# A Nanobody Against a 4-Vinyl Reductase Domain: Side Chains at the Interface

The target is a bacterial 4-vinyl reductase 4VR domain-containing protein, and the binder is a nanobody. Residues are numbered sequentially along each chain shown.

Target sequence: MADPRDMILGEIQVAASKAMGSSAGAMMRQAGLKASHKIWPELPAGLSVEEAGKIMREGISGIKGFGSFSACEEDGLVKIAFSDCYFASLSADSGQPCGQQPICYFGFGLVEETLARLTGKRTKVELISRDEANGVCHETATPR

Starting nanobody: EVQLVESGGGLVQAGGSLRLSCVASGITISNSMMAWYRQPPGNERDWVATIIKESTFYADSVKGRFTVSRDNAKNTLYLQMNSLEPEDTATYYCWDNSNSIWGQGTLVTVSS

Folding the sequences together gives this model.
């Protein structure tokens, strides 16, 4: 039986998509930005991407049931792996594939803002691919 | 009840050392992200140092002089402050990210 909170979140994202179309993602990113400040009222600043990645991995793992985060810098690009993502449980209700649901942009915004707070670098997070067999979203953070 | 209680502040001469303690009760601090912040008189609260698991991070102004550590058996976070300068004068606060809780602060005054 689905958790009632999952059904509520699923219906909210469907309603947002219906009301706003392609703008739903931007709204969700803004919500993710605000969530960064609510979850972590205080964060260090001036860190490298490597240092920020360590903090974000531990900080996100501290949100019970949300998922697991890792980041590294390769060839001048920040590469992100997000596994066991909570939002994956909502994909059937949204009618969109996991990684492409409007609520996924909440996660992108959360990561974008948190990375900026830790490093001072504004980035845009985008999905590159989804490994369904292992439940991993591969993403990048690119300079804005 | 969940509390963080700082101690160890006081008056010290420039060049001196102090060790601050932050004792946690009602929560376990092992592996939590915890930090020290300081608020100079009449100014905003500034980040000083963070510890998460085995990793430590420091503001540039304190690198090489301050060391953050914790003793899980005593449920206590520490800040060792060496080579103190008058600019280090502030109320020092302990913060625990997992519970979003601040301590009450301990005043450090560094005289020239």
């Amino acid at each position: 039986m689905a958790d009632p909170r999952d059904m509520i979140l699923g219906e909210i994202q469907v309603a947002a998509s219906k009301a706003m179309g392609s703008s739903a993602g931007a709204m969700m990113r803004q919500a993710g930005l605000k969530a960064s400040h609510k979850i972590w009222p205080e964060l260090p600043a001036g860190l490298s991407v490597e240092e920020a990645g360590k903090i974000m991995r531990e900080g996100i793992s501290g949100i019970k049931g949300f998922g697991s985060f890792s980041a590294c810098e390769e060839d001048g690009l920040v590469k992100i792996a997000f596994s066991d993502c909570y939002f994956a449980s909502l994909s059937a209700d949204s009618g969109q594939p996991c990684g492409q649901q409007p609520i996924c942009y909440f996660g992108f915004g959360l990561v974008e803002e948190t990375l900026a707070r830790l490093t001072g670098k504004r980035t845009k997070v985008e999905l590159i691919s989804r490994d369904e067999a292992n439940g991993v979203c591969h993403e990048t953070a690119t300079p804005r | 009840e969940v509390q963080l209680v700082e101690s160890g502040g006081g008056l010290v001469q420039a060049g001196g050392s102090l060790r601050l303690s932050c004792v946690a009760s009602g929560i376990t601090i092992s592996n939590s992200m915890m930090a020290w912040y300081r608020q100079p008189p009449g100014n905003e609260r500034d980040w000083v140092a963070t510890i998460i698991k085995e990793s430590t991070f420091y503001a540039d102004s304190v690198k090489g002089r301050f060391t953050v550590s914790r003793d899980n058996a005593k449920n206590t976070l520490y800040l060792q402050m060496n080579s103190l300068e008058p600019e280090d004068t502030a109320t020092y606060y302990c913060w625990d990210n997992s519970n979003s809780i601040w301590g009450q602060g301990t005043l450090v005054t560094v005289s020239s």

Every structure and every ranking described here was computed; none has been tested at the bench.

## The second binding loop: position 57

The first step made the substitution F57->H in the binder's second binding loop (CDR2). Computed binding went down, and the starting nanobody stayed as the reference. Neither version settled into a reliable modelled position on the target, so no contact can be named as lost or gained. Histidine is smaller and more polar than phenylalanine, which may make it a poorer fit for a greasy position, but the models cannot show this directly.

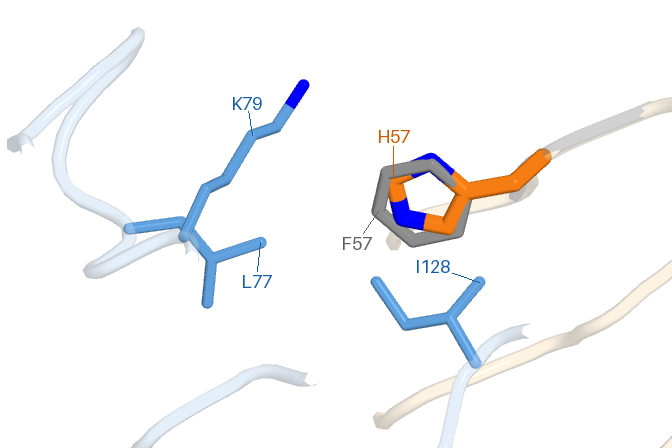
F57->H in close-up, with the old side chain gray, the new one orange and the target's L77, K79 and I128 blue; the old binder is laid onto the new pose. Here and below, any dashes link polar atoms that lie close in one sampled model; the text goes by what most predictions agree on, which may be fewer bonds.

The next step tried F57->Y at the same binder position, and this variant also ranked lower than the reference, which was kept. Tyrosine retains the aromatic ring and adds a hydroxyl group. That added polarity is a possible reason for the drop, though again neither model gave a dependable placement from which to read contacts.

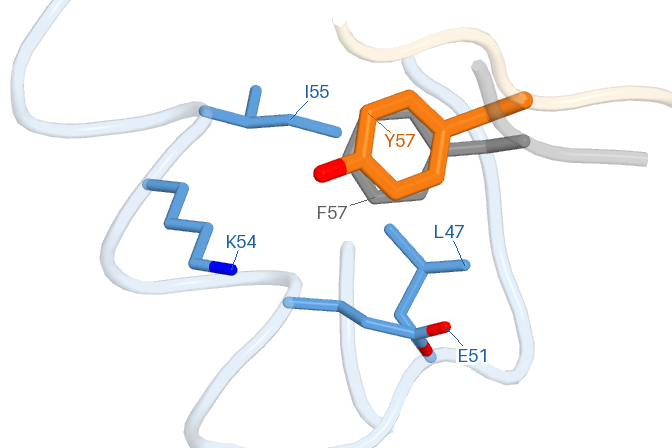
F57->Y in close-up, with the target's L47, E51, K54 and I55 drawn.

With F57->N, the ring gave way to a short amide side chain. The substitution was predicted to weaken binding, so the reference did not change. Asparagine offers far less nonpolar surface than phenylalanine, which would fit the result. The binder's position on the target remained unresolved before and after, however, and the explanation stays tentative.

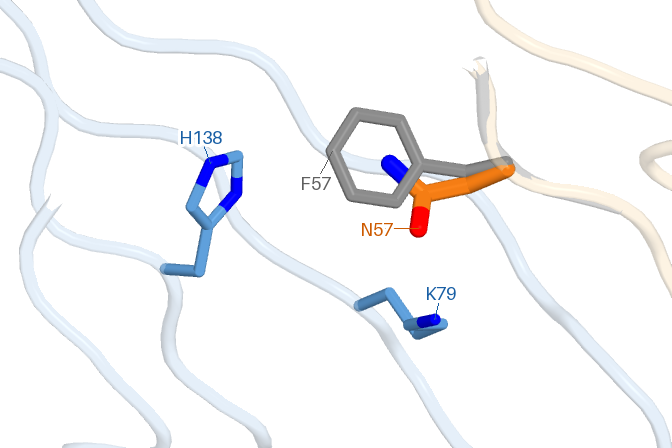
F57->N in close-up, with the target's K79 and H138 drawn and the old binder laid onto the new pose.

F57->E placed a negative charge at this position. The modelled interaction got weaker, and phenylalanine was retained. Like histidine, tyrosine and asparagine, glutamate is more polar than the residue it replaced, and that shared property may be what counted against all four. With no trustworthy pose on either side of the comparison, the contacts neither support nor exclude the idea.

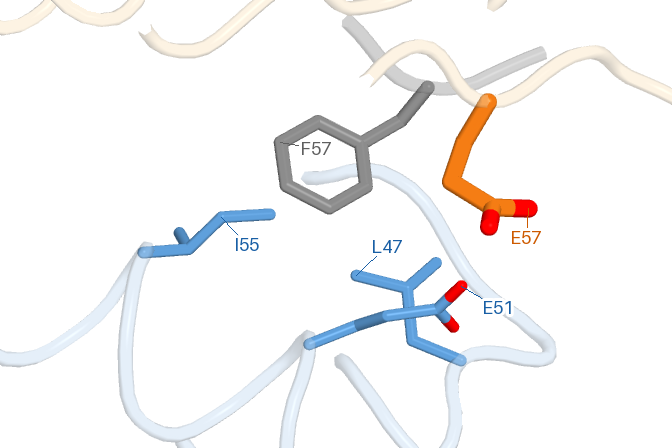
F57->E in close-up, with the target's L47, E51 and I55 drawn.

## The third binding loop: positions 99 and 98

Attention then moved to the third binding loop (CDR3), where N99->A replaced an amide side chain with a single methyl group. Computed binding went up by a large margin, and the A99 nanobody became the new reference. The model now had a confident placement on the target, which the starting nanobody had lacked. A99 itself made no lasting contact there, so the gain cannot be credited to a new touch at this residue. A smaller, nonpolar side chain may suit the loop itself better, but that is only an inference.

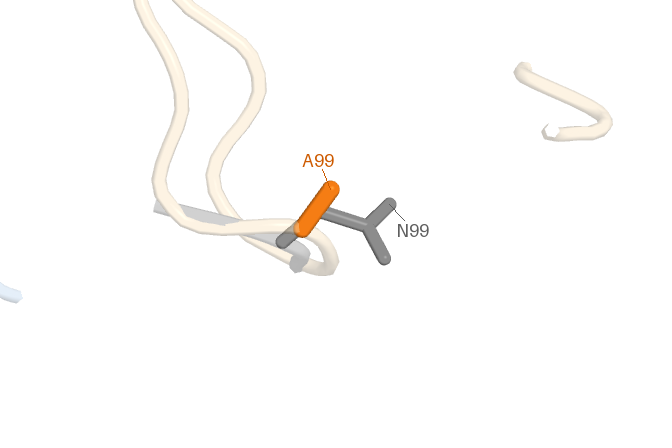
N99->A in close-up, with the old binder laid onto the new pose; no target residue lies close enough to be drawn.

One residue earlier in the same loop, S98->R exchanged a small hydroxyl side chain for a long, positively charged one. The variant ranked far lower, leaving A99 with the original S98 as the reference. S98 had made no steady contact with the target, so there was no obvious interaction to lose, yet the confident pose disappeared. The contacts do not explain why; arginine's much greater size and its charge are the likeliest suspects.

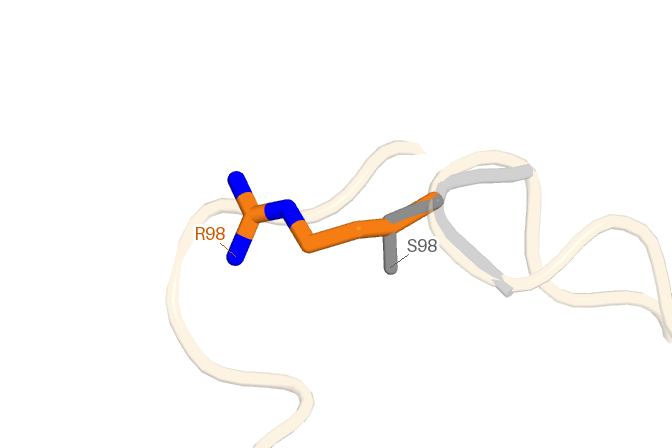
S98->R in close-up, with the variant laid onto the earlier design's pose; no target residue lies close enough to be drawn.

## The second binding loop: position 50

At the start of the second loop, the substitution T50->P sharply lowered computed binding, and T50 was kept. In the reference, T50 only grazed the target's P44 and I55, and with proline the model no longer found a confident placement. Losing such light contacts seems too little to account for so large a fall. Proline's ring restricts the backbone, so a disturbed loop shape is a plausible cause.

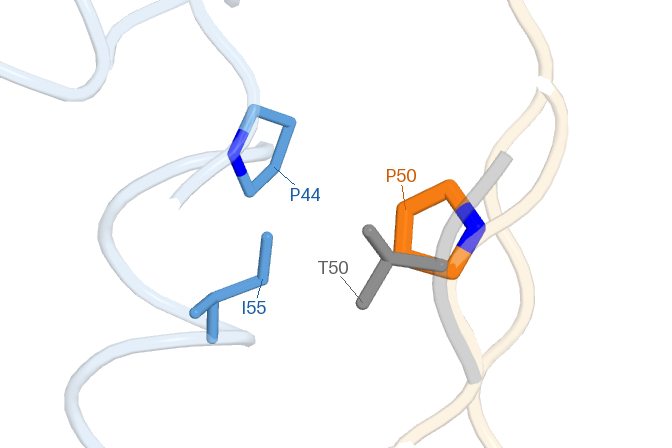
T50->P in close-up, with the target's P44 and I55 drawn.

## The third binding loop: positions 97 and 95

N97->L, in the third loop, was predicted to weaken binding greatly, and the reference stood. The side chain of N97 had formed a hydrogen bond to the backbone of the target's I39 while also resting against the target's W40. Leucine is similar in size but cannot make that hydrogen bond, and the confident pose was gone. Loss of the polar interaction is the simplest inference.

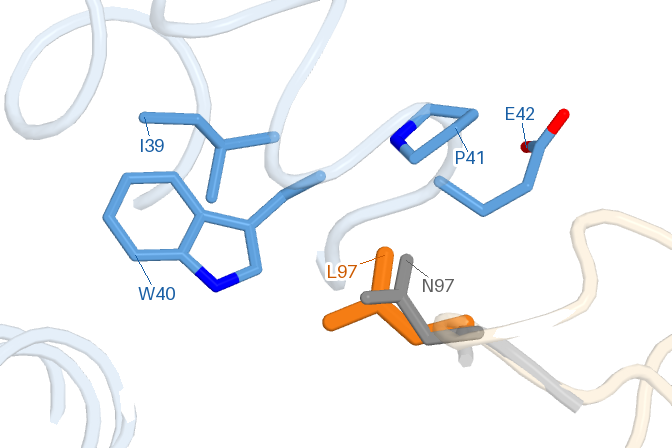
N97->L in close-up, with the variant laid onto the earlier design's pose and the target's I39, W40, P41 and E42 drawn.

The same asparagine was then replaced by a side chain that can form hydrogen bonds: N97->R. The modelled interaction again became much weaker, so N97 remained. Its bond to the I39 backbone and its contact with the target's W40 were not replaced by any confident arrangement. Arginine is much longer than asparagine and carries a charge, so hydrogen-bonding ability alone was apparently not enough. Taken with the leucine result, this suggests that the position needs a side chain both compact and polar.

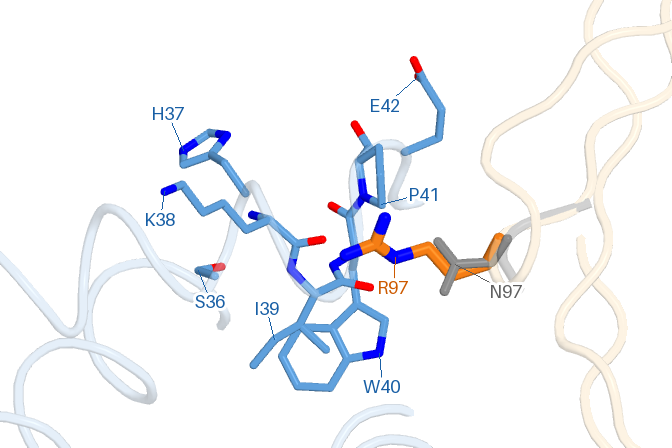
N97->R in close-up, with the variant laid onto the earlier design's pose and the target's S36, H37, K38, I39, W40, P41 and E42 drawn.

Two residues earlier, W95->R removed a large aromatic side chain. Computed binding dropped steeply, and the tryptophan was kept. W95 had lain against the target's P41 and E42, offering a broad nonpolar face to the proline. Arginine might have been expected to attract the negatively charged E42, but no confident pose survived. The likely lesson is that opposite charge did not make up for the lost aromatic surface.

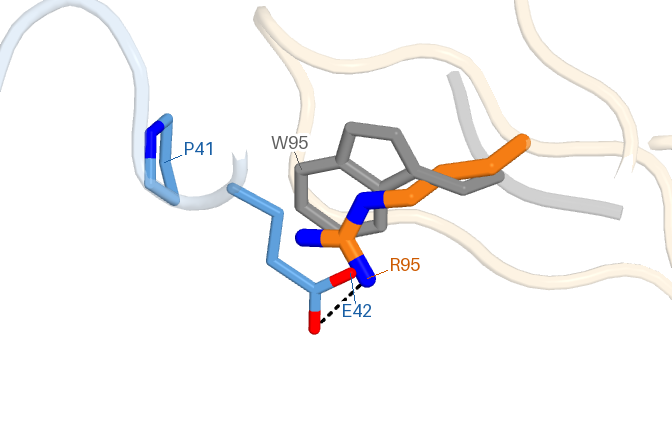
W95->R in close-up, with the target's P41 and E42 drawn.

## The second binding loop: positions 55 and 57

Back in the second loop, S55->L swapped a small polar residue for a larger, nonpolar one. This variant ranked higher and became the new reference, now carrying L55 together with A99. The old S55 had made only slight contact with the target's E58, whereas L55 nestled against both K54 and E58 of the target. Although those two residues are charged, their side chains also contain nonpolar carbon segments, and leucine's added bulk probably covers more of them.

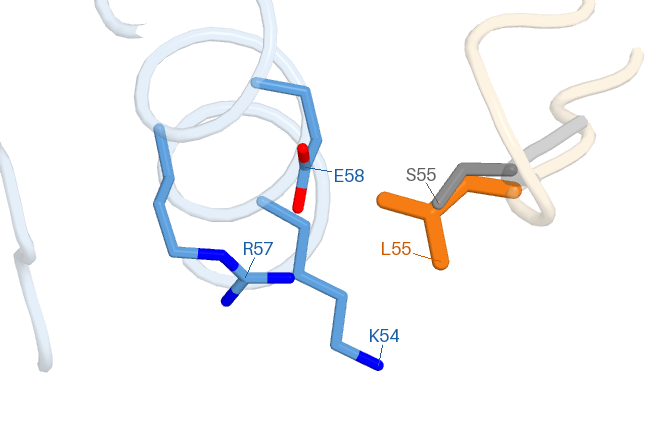
S55->L in close-up, with the target's K54, R57 and E58 drawn.

Position 57 could now be examined in a nanobody with a confident pose. The substitution F57->L left computed binding essentially unchanged, so it was not carried forward. Both F57 and L57 sat against the target's E51 and I55, and in the variant the neighboring L55 also reached the target's I55. Leucine keeps the nonpolar character while giving up the ring, so aromaticity does not appear to be essential here.

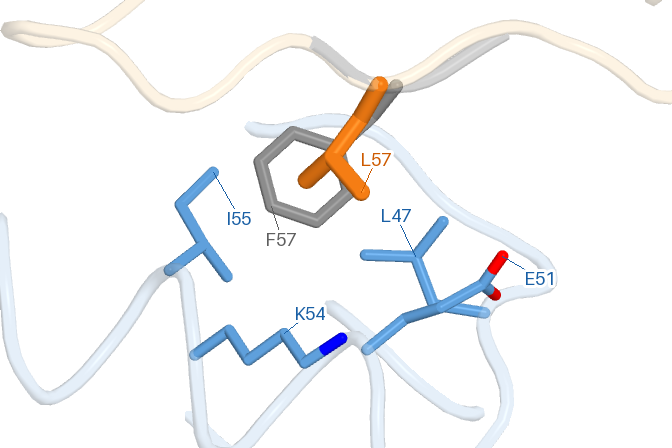
F57->L in close-up, with the target's L47, E51, K54 and I55 drawn.

F57->W went the other way in size, toward a larger aromatic side chain. It ranked far lower than the reference, which therefore kept F57. The phenylalanine's contacts with the target's E51 and I55 gave way to a model without a confident pose. Tryptophan's extra bulk may simply be too much for the space available, since the smaller leucine had been tolerated.

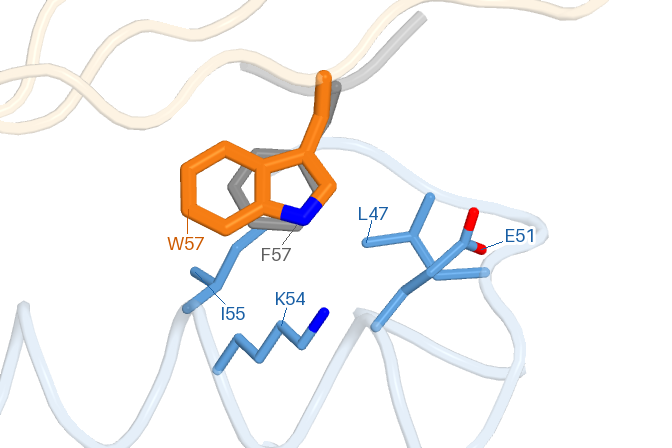
F57->W in close-up, with the target's L47, E51, K54 and I55 drawn.

## The first binding loop: position 33

In the first binding loop (CDR1), M33->Y was predicted to weaken binding severely, and M33 stayed in the reference. The methionine had packed against the target's W40 and I55, two nonpolar partners. Tyrosine brings a rigid ring and a polar hydroxyl in place of a flexible, largely nonpolar chain, and the confident pose was lost. Either difference could be responsible, and this single substitution does not separate them.

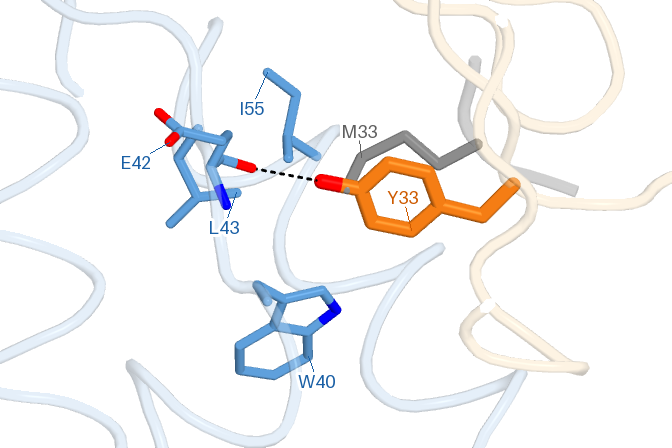
M33->Y in close-up, with the target's W40, E42, L43 and I55 drawn.

## The second binding loop: positions 57, 55 and 52

F57->V put a compact, branched nonpolar side chain at position 57. The modelled interaction got stronger, and V57 joined L55 and A99 in the new reference. Where F57 had touched the target's E51 and I55, V57 lay against P44 and I55. Around it, L55 gained contact with the target's I55, while the binder's M33 lost its contact with that same residue. Valine's smaller size may let the surrounding side chains settle more favorably, though the exchange of contacts is mixed.

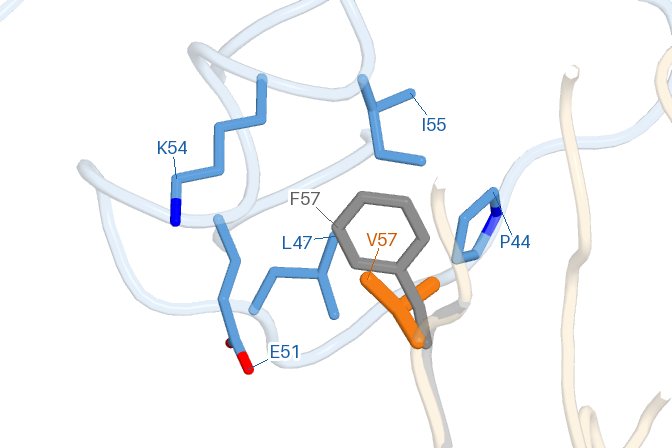
F57->V in close-up, with the target's P44, L47, E51, K54 and I55 drawn.

L55->P then altered the leucine introduced earlier. Computed binding fell dramatically, and L55 was retained. In the reference it rested on the target's K54 and I55; with proline, no confident pose remained. Proline is also nonpolar, so polarity cannot be the cause. Its restriction of the backbone is a more likely one, as at position 50.

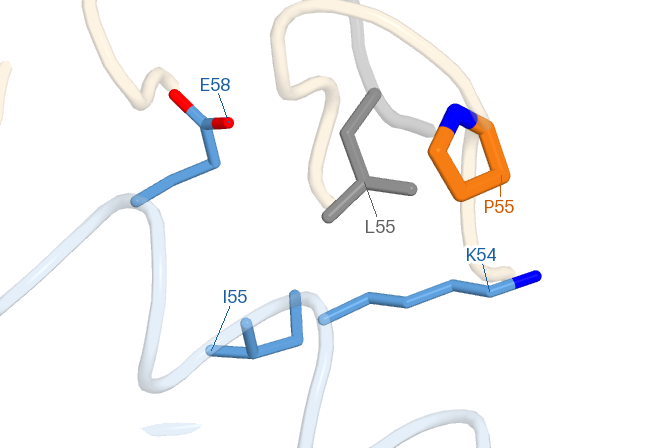
L55->P in close-up, with the target's K54, I55 and E58 drawn.

I52->R introduced a positive charge in the same loop. The variant ranked far below the reference, so I52 remained. The isoleucine had packed against the target's E58, and one might have hoped that arginine would pair with that negative charge. Instead the confident pose vanished, perhaps because the longer, charged side chain could not fit where a compact nonpolar one had been.

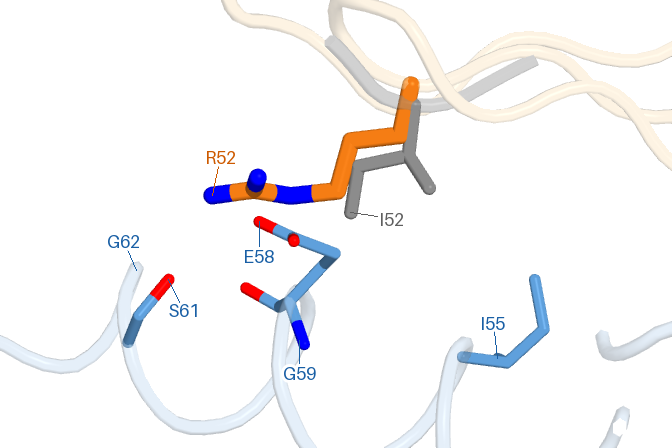
I52->R in close-up, with the variant laid onto the earlier design's pose and the target's I55, E58, G59, S61 and G62 drawn.

The next step, L55->S, restored the original serine while keeping V57 and A99. Computed binding stayed about level, and the reference kept L55. The leucine's packing on the target's K54 and I55 shrank to a faint touch on the target's R57 and E58, but V57 gained contact with the target's E51. That gain may offset the loss, which would mean that the benefit of leucine depends on what occupies position 57.

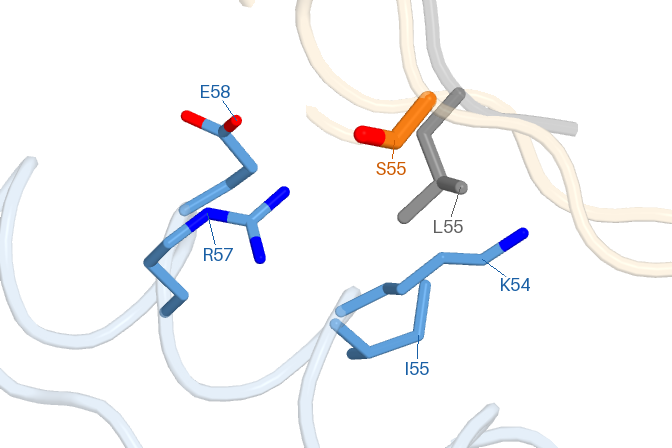
L55->S in close-up, with the target's K54, I55, R57 and E58 drawn.

## The complete interface

The best-ranked nanobody overall carried three substitutions relative to the start, S55->L, F57->V and N99->A, and its computed binding was far higher.

Final nanobody: EVQLVESGGGLVQAGGSLRLSCVASGITISNSMMAWYRQPPGNERDWVATIIKELTVYADSVKGRFTVSRDNAKNTLYLQMNSLEPEDTATYYCWDNSASIWGQGTLVTVSS

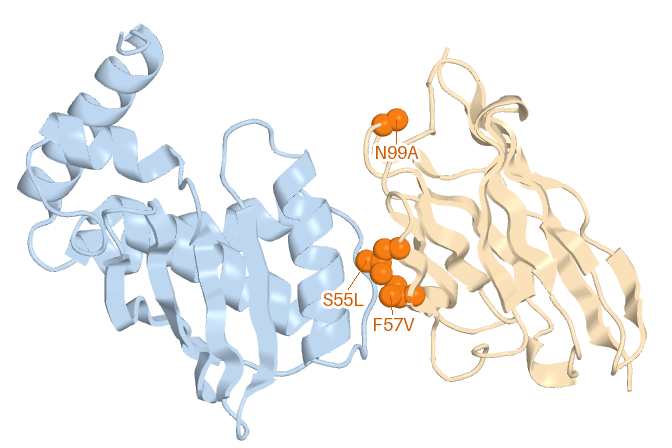
The whole final complex, with the target pale blue, the binder pale orange and the side chains that differ from the start shown as orange spheres.

## What this target wants from a binder

The predictions favor a largely nonpolar binding surface with a few well-placed polar contacts. In the third loop, W95 covers the target's P41 and E42, while N97 bonds to the I39 backbone and touches W40. Position 95 seems to want a broad aromatic side chain, and position 97 a compact one that can form a hydrogen bond; only arginine was tried at 95, and only leucine and arginine at 97.

In the second loop, I52 packs on the target's E58, and V57 on P44 and I55. A modest nonpolar side chain is favored at 57: valine ranked best, leucine matched phenylalanine, and tryptophan was much too costly. The polar replacements there also ranked lower, but they were judged before any confident pose existed. At 55, leucine helped beside F57 yet made little difference beside V57, so its value remains conditional. Methionine served well at 33, where tyrosine did not.

Charge has its place too. In the final model, the binder's K53 forms a salt bridge with the target's E58 and a hydrogen bond to S61, and K63 forms a salt bridge with E51. The binder's W47 packs on the target's P44, A45 and L47, and W102 on E42. None of these four binder residues was varied, so their importance is inferred from contacts alone.

The predictions advise against proline at 50 or 55, and against arginine at 52, 95, 97 or 98, even where an acidic target residue is near. Alanine at 99 brought the largest gain without touching the target, a reminder that a residue can matter to the modelled interface for reasons its own contacts do not reveal.